# Minibinder swaps against a Chryseolinea PepSY-like protein

The target is the beta-lactamase-inhibitor-like PepSY-like domain-containing protein from Chryseolinea.

Target sequence: MKKIIVTCLIALCGMGLYAQEKVLKEMDAVKISKSDAPGPVVKQAEVDFPGASPFQYYAVGDTTLSKDWKVTEEQNFSKGDKINHYSVEMRGKDSYYHALYDANGKLLMSRKEEKNVALPKAILTAYESGPYKGVPLKKDKHYKITDHGKKKNYYEVYLTNGKKLTYNADGTLVKK

Starting binder: EEKRYSEEELRELIRGEIRRRGIELSDEEVERIVDEILREFKREHPDKSESAMKAFRDIMISKLKKAEQ

Modelled complex:
Amino acid sequence: MKKIIVTCLIALCGMGLYAQEKVLKEMDAVKISKSDAPGPVVKQAEVDFPGASPFQYYAVGDTTLSKDWKVTEEQNFSKGDKINHYSVEMRGKDSYYHALYDANGKLLMSRKEEKNVALPKAILTAYESGPYKGVPLKKDKHYKITDHGKKKNYYEVYLTNGKKLTYNADGTLVKK
Amino acid sequence: EEKRYSEEELRELIRGEIRRRGIELSDEEVERIVDEILREFKREHPDKSESAMKAFRDIMISKLKKAEQ
């Protein structure tokens, strides 16, 4: 049996509990076809990320989960290791989706990034009431992150003067 | 020394503002408003310098509020 290990360094600033600034670690996974992924995973990914097609599918061993998604090809299969987890990835022009599921389609972790989207009114109000109201907005990015039930929903707003502001969806600035 | 903005950079800023405010306009309407804002800004600030960006924003917001009704 041949495994394809996709090593990916992922910035996990939204991986939750630690509020860590470390770079998202690359996820070691075996690329698989859609037909080889469990039906519940395929179905749930389409529910969780509607319109985000085509997806790339990966199988992730249990050893990978205990080692921050890093796995060697041989260790993955050397001791009764099972393929119980699956990841799904989609890259678009203005969007990026990445999620980890168990074999029953339960979402364990996800990261959804979207560029140049409409901002919540609360953020527009906060920006227009603050010290940068005279500086035009250049671009924005929306982040929606789930990590073992913990959720983050925030926006980065980039100004023409090079300033970056990070807002929670309710319009409050994110403290770092 | 002072940054000058190209016409296309200014157009992108206006289109972005329309999108971030959630204003529902057809593509044709967006381009008409973009042209109107840029025309007014260029008349008042032909060098399109960074120091004029507050005025640019003020013109843009004024026109966009009118378009929102």

All structures and binding effects described here come from computation rather than measurement.

## Candidate 1: Arg21 to Ala

Arg21, in the binder's first helix, forms a salt bridge with target Glu128. With alanine there, predicted affinity is far lower, and no reliable binding pose emerges. A methyl group cannot pair with a carboxylate, so the bridge probably helps anchor this helix. The starting design remains the baseline.

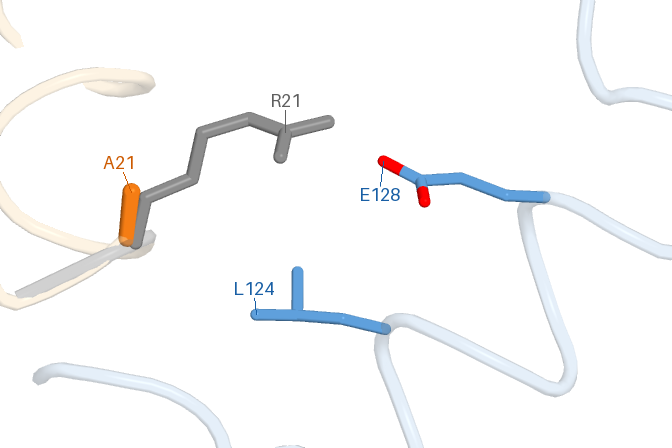
Arg21 to Ala, overlaid on the baseline pose near Leu124 and Glu128, with the old side chain gray, the new one orange and target residues blue. These views use one predicted model apiece and draw its polar contacts as dashes; only those that persist from model to model count as bonds in the text.

## Candidate 2: Lys54 to Pro

Lys54, in the binder's third helix, grazes target Gly134. The swap gives higher predicted affinity and becomes the baseline. Proline packs against Gly134, while binder Leu13 loses contact with target Lys138, and binder Arg57 with target Pro136. A compact, rigid ring may fit the exposed glycine backbone better than a flexible lysine.

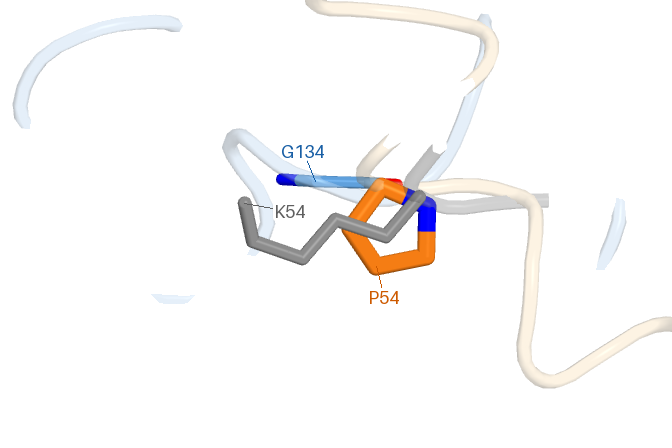
Lys54 to Pro beside target Gly134.

## Candidate 3: Lys66 to Glu

Lys66, near the binder's C-terminus, has no lasting contact with the target. Predicted affinity is essentially unchanged, and the baseline stands. Glutamate also stays clear, which likely explains why reversing the charge matters so little.

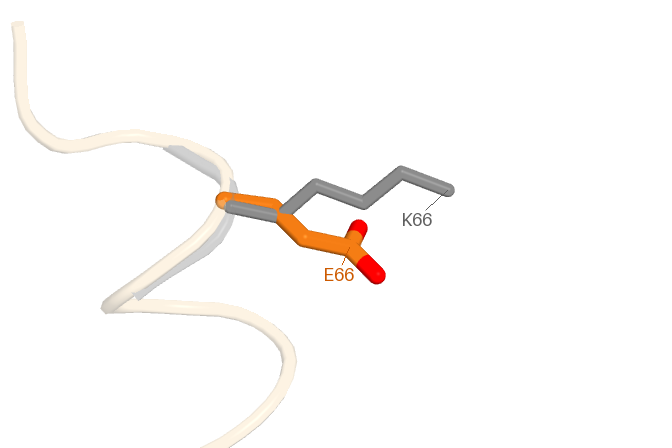
Lys66 to Glu, with no target residue close enough to show.

## Candidate 4: Lys48 to Arg, Arg57 to Gln

Binder loop residue Lys48 makes no persistent contact. Arg57, in the third helix, is much busier: it hydrogen-bonds to the target's Tyr127 and Lys133 backbone, packs against Tyr127 and Gly134, and forms a salt bridge with Glu128. Predicted affinity is much lower, with no dependable pose, so both swaps are dropped. Disturbing Arg57's network is the likelier cause, though neither swap is tested alone.

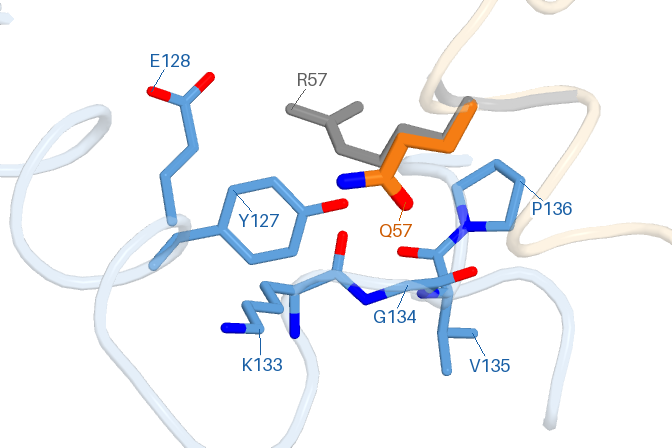
Arg57 to Gln, overlaid on the baseline pose near target Tyr127, Glu128 and Lys133 through Pro136.

## Candidate 5: Leu13 to Glu, Arg57 to Tyr

Leu13, in the binder's first helix, rests on target Pro136 and Thr160, while Arg57 holds its network around target Tyr127. This pair has far lower predicted affinity and is set aside. Its placement is uncertain. Either a charge at a nonpolar contact or a bulky ring at 57 could be responsible.

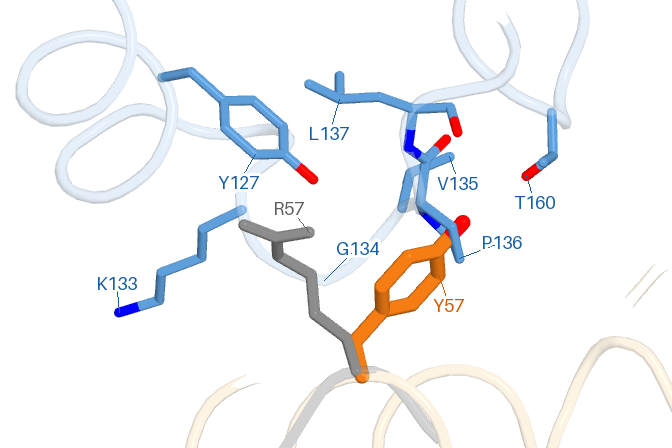
Arg57 to Tyr, overlaid on the baseline pose near target Tyr127, Lys133 through Leu137, and Thr160.

## Candidate 6: Met60 to Lys

Met60, in the binder's third helix, does not consistently touch the target. Predicted affinity nevertheless comes out far lower, without a convincing pose, and methionine stays. Interface contacts do not explain this; perhaps the charge upsets packing between the binder's own helices.

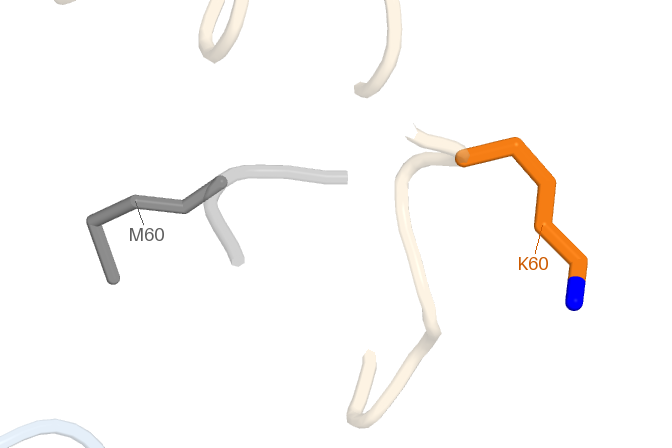
Met60 to Lys, overlaid on the baseline pose, with no target residue in range.

## Candidate 7: Ser49 to Leu

Ser49 lies in a binder loop, without stable target contacts. The swap leaves predicted affinity about the same and is not kept. Leucine finds no partner either, so its extra hydrophobic surface apparently goes unused.

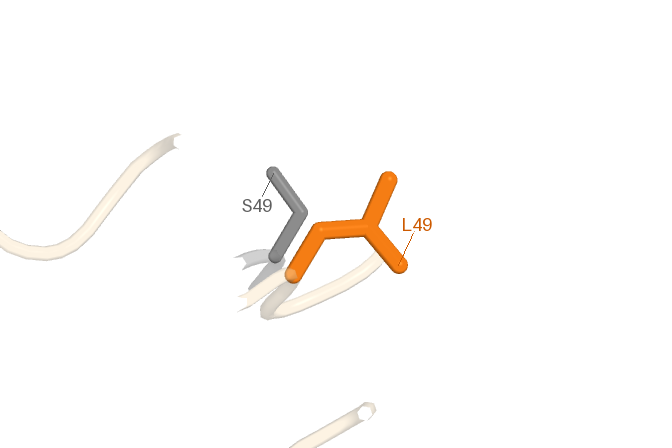
Ser49 to Leu, with no target residue near enough to draw.

## Candidate 8: Arg57 to Asn, Met60 to Lys

Binder Arg57 engages target Tyr127, Glu128, Lys133 and Gly134, whereas Met60 has no regular partner. Predicted affinity is much lower, the pose is unresolved, and the baseline holds. The lysine swap did this on its own, so we learn little about asparagine.

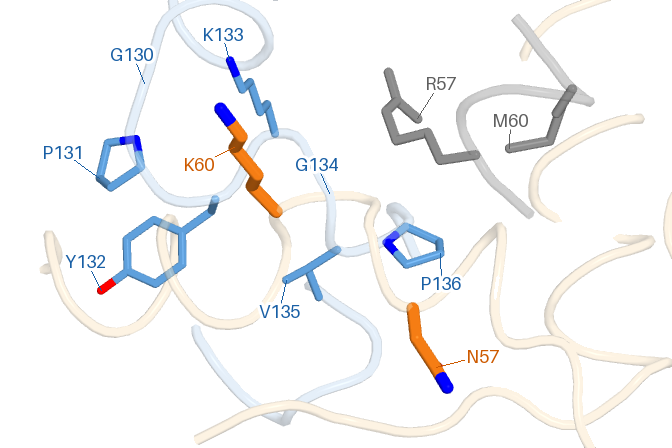
Arg57 to Asn and Met60 to Lys, overlaid on the baseline pose near target Gly130 through Pro136.

## Candidate 9: Tyr5 to Val, Pro54 to Tyr

Tyr5, in the binder's opening loop, brushes target Thr160, and Pro54 sits against target Gly134. Together the swaps yield far lower predicted affinity and no trustworthy pose; neither is retained. Tyrosine may be too bulky at 54, or the binder may miss its aromatic ring at 5.

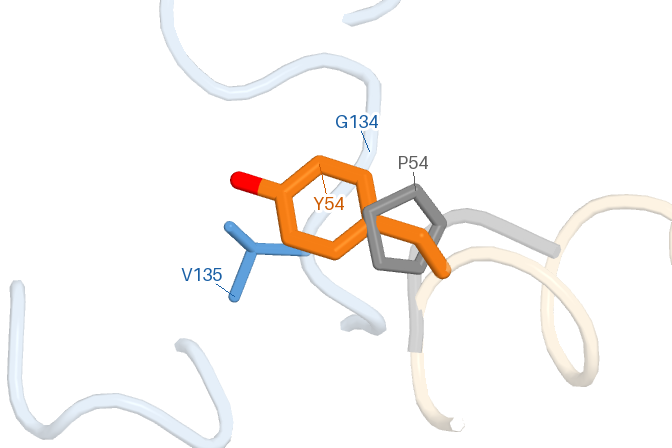
Pro54 to Tyr beside target Gly134 and Val135.

## Candidate 10: Arg21 to Ala, Met53 to Ala

Binder Arg21 pairs with target Glu128, and Met53, in the third helix, packs against target Pro136. With both trimmed, predicted affinity is far lower and the docking is uncertain, so the baseline stays. Losing Arg21 was enough in the starting design, which leaves methionine's contribution open.

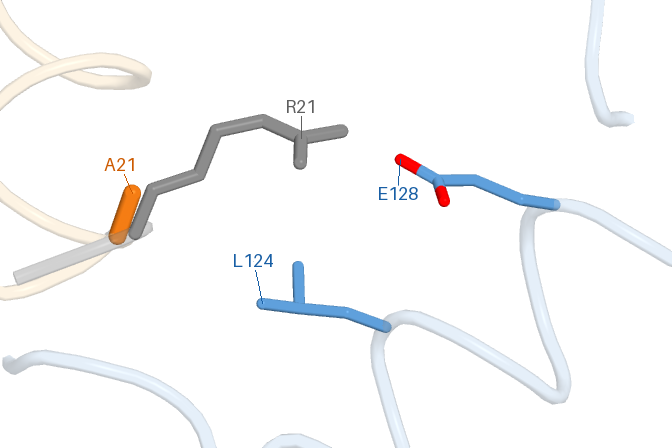
Arg21 to Ala, overlaid on the baseline pose near target Leu124 and Glu128.

## Candidate 11: Glu50 to Asn

Glu50, early in the binder's third helix, lightly touches target Thr160 and Asn161. Predicted affinity is much lower, and the swap is discarded. Asparagine makes no lasting target contact, while binder Arg57 gains packing against target Lys133. These small shifts hardly explain the loss. Glutamate may help stabilize the helix's N-terminal end, where negative charge is generally favorable.

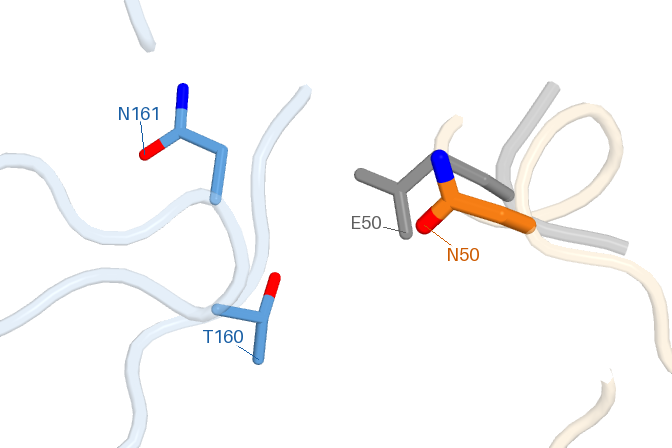
Glu50 to Asn near target Thr160 and Asn161.

## Candidate 12: Arg19 to Ser, Glu50 to Leu

Arg19, in the binder's first helix, leans on target Asn116, and Glu50 skims target Thr160 and Asn161. The combination has far lower predicted affinity, lacks a credible pose and is dropped. Removing Glu50 again may be costly, but serine could also be too short to reach Asn116.

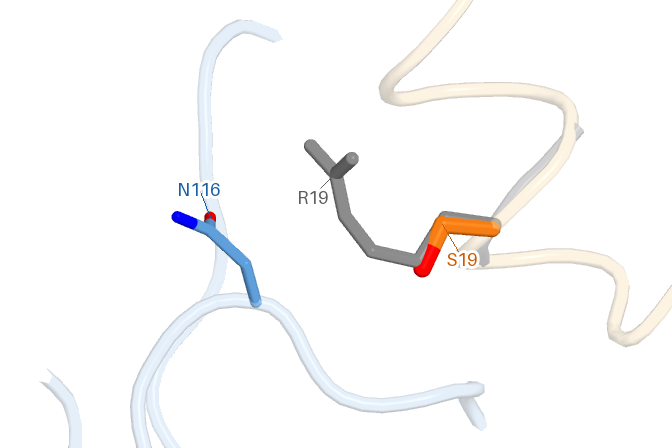
Arg19 to Ser near target Asn116.

## Candidate 13: Arg57 to Asn, Ile61 to Val

Binder Arg57 makes its hydrogen bonds and its bridge to target Glu128, which Ile61, one turn along, only grazes. Predicted affinity is roughly level, so the baseline is unchanged. Asn57 packs against target Gly134 and Pro136 without arginine's polar bonds, and Val61 makes no sustained contact. Binder Leu13 regains target Lys138, and binder Glu17 no longer sits close to the like-charged Glu128. Gains and losses may cancel; evidently arginine is replaceable at 57.

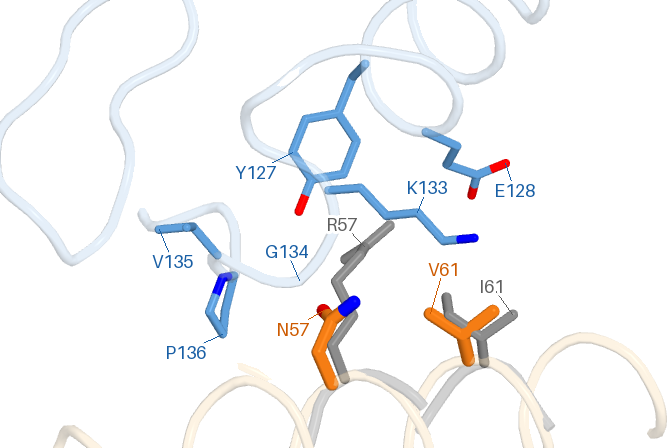
Arg57 to Asn and Ile61 to Val near target Tyr127, Glu128 and Lys133 through Pro136.

## Candidate 14: Arg57 to Tyr

Here the only change is to binder Arg57, the partner of target Tyr127, Glu128, Lys133 and Gly134. Predicted affinity is far lower, with no settled pose, and tyrosine is not adopted. Since smaller asparagine can be tolerated, the ring's bulk and shape are the likely problem. This swap could by itself account for candidate 5.

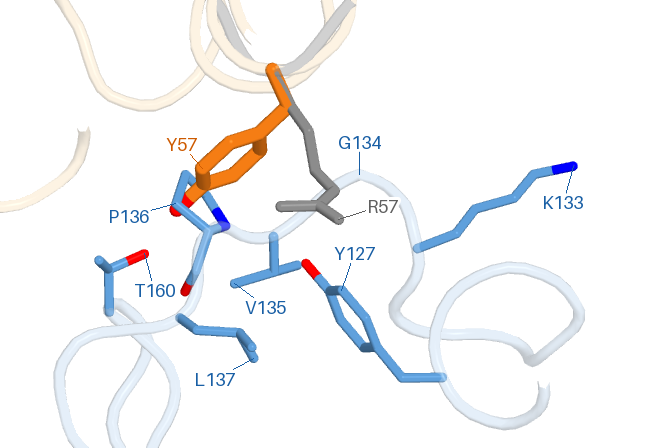
Arg57 to Tyr, overlaid on the baseline pose near target Tyr127, Lys133 through Leu137, and Thr160.

## Candidate 15: Arg19 to Phe, Phe56 to Arg

Binder Arg19 lies against target Asn116, and Phe56, in the third helix, just reaches target Pro136. Exchanging them makes predicted affinity much lower and the pose unreliable, so both stay as they were. Phenylalanine may suit polar Asn116 poorly, or a charge at 56 may disturb the binder's core.

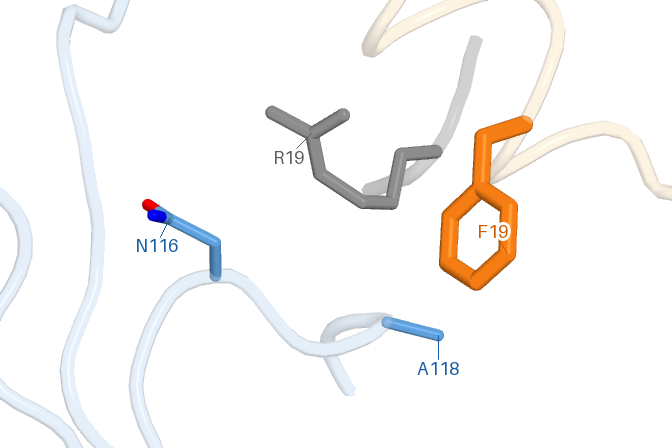
Arg19 to Phe, overlaid on the baseline pose near target Asn116 and Ala118.

## Candidate 16: Arg20 to Gln

Arg20, in the binder's first helix, packs against target Leu119, Leu137 and Asp140. It forms a salt bridge with Asp140, a hydrogen bond to the Leu137 backbone, and a backbone-to-backbone hydrogen bond with Leu119. With glutamine, predicted affinity is far lower and no clear pose is found; arginine stays. The shorter, neutral side chain cannot form that bridge and probably fills the site poorly.

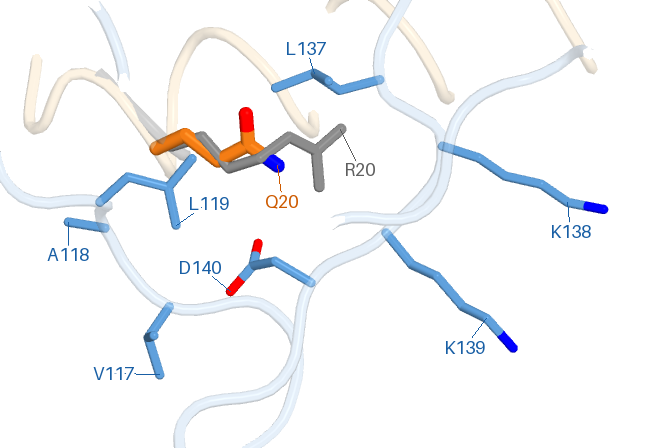
Arg20 to Gln, overlaid on the baseline pose near target Val117 through Leu119 and Leu137 through Asp140.

## Candidate 17: Glu7 to Asp, Arg57 to Asn

Glu7, in the binder's first helix, has no enduring target contact, while Arg57 holds its network around target Tyr127 and Glu128. Predicted affinity is far higher, and both swaps enter the baseline.

Asp7 stays off the interface. Asn57 hydrogen-bonds to the target's Tyr127 and Lys133 backbone and packs against Pro136. Target Glu128 now packs against binder Ile61 and forms a salt bridge with binder Lys65, while binder Glu17 is no longer close to it. The short amide may preserve the hydrogen bonds while letting the helix settle closer. Candidate 13, with Val61, lacked those bonds and the Ile61 packing, suggesting that isoleucine helps. Still, asparagine is never tested alone, and Asp7 may contribute indirectly.

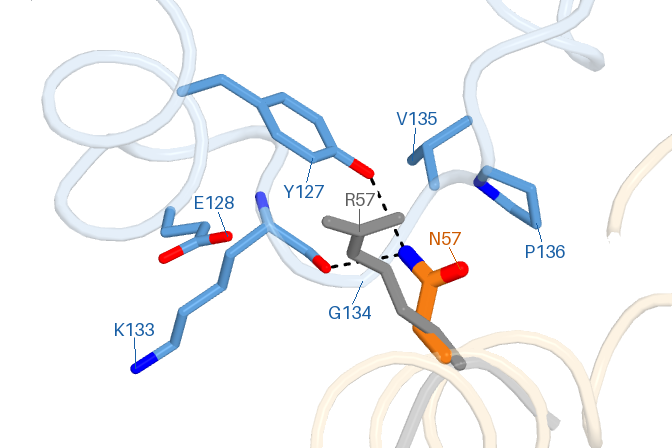
Arg57 to Asn near target Tyr127, Glu128 and Lys133 through Pro136.

## What this target wants from a binder

Candidate 17 is the best design overall, carrying Glu7 to Asp, Lys54 to Pro and Arg57 to Asn. Its predicted affinity is far higher than the starting design's, and its interface is modelled with confidence.

Final binder: EEKRYSDEELRELIRGEIRRRGIELSDEEVERIVDEILREFKREHPDKSESAMPAFNDIMISKLKKAEQ

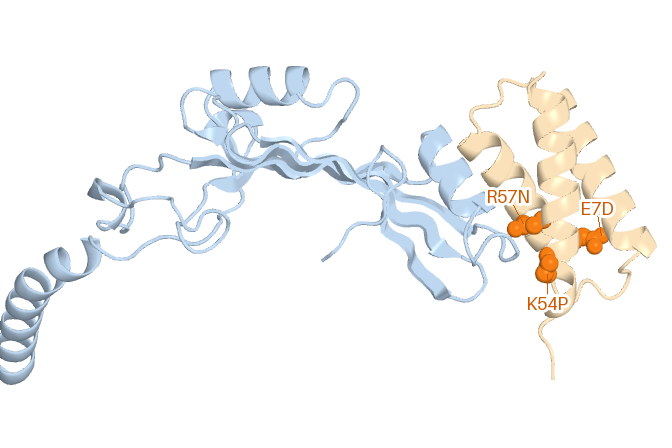
The final complex, with the target pale blue, the binder pale orange and side chains that differ from the start as orange spheres.

On the binder's first helix, the predictions favor long, positive side chains at 20 and 21. Arg20 pairs with target Asp140 between Leu119 and Leu137, and Arg21 pairs with target Glu128 while packing against Leu124. Binder Leu13 and Arg19 add packing, though neither is tested alone.

On the third helix, they favor a close fit to the target loop from Lys133 to Pro136: nonpolar methionine at 53, compact proline at 54 and, alongside Asp7, a short hydrogen-bonding asparagine at 57. Binder Ile61 and Lys65 then meet target Glu128 with packing and opposite charge.

The predictions argue against removing either anchoring arginine, or placing tyrosine at binder position 57, lysine at 60 or asparagine at 50. Those last two show that residues with little or no target contact can still matter, even though the swaps at 49 and 66 make little difference.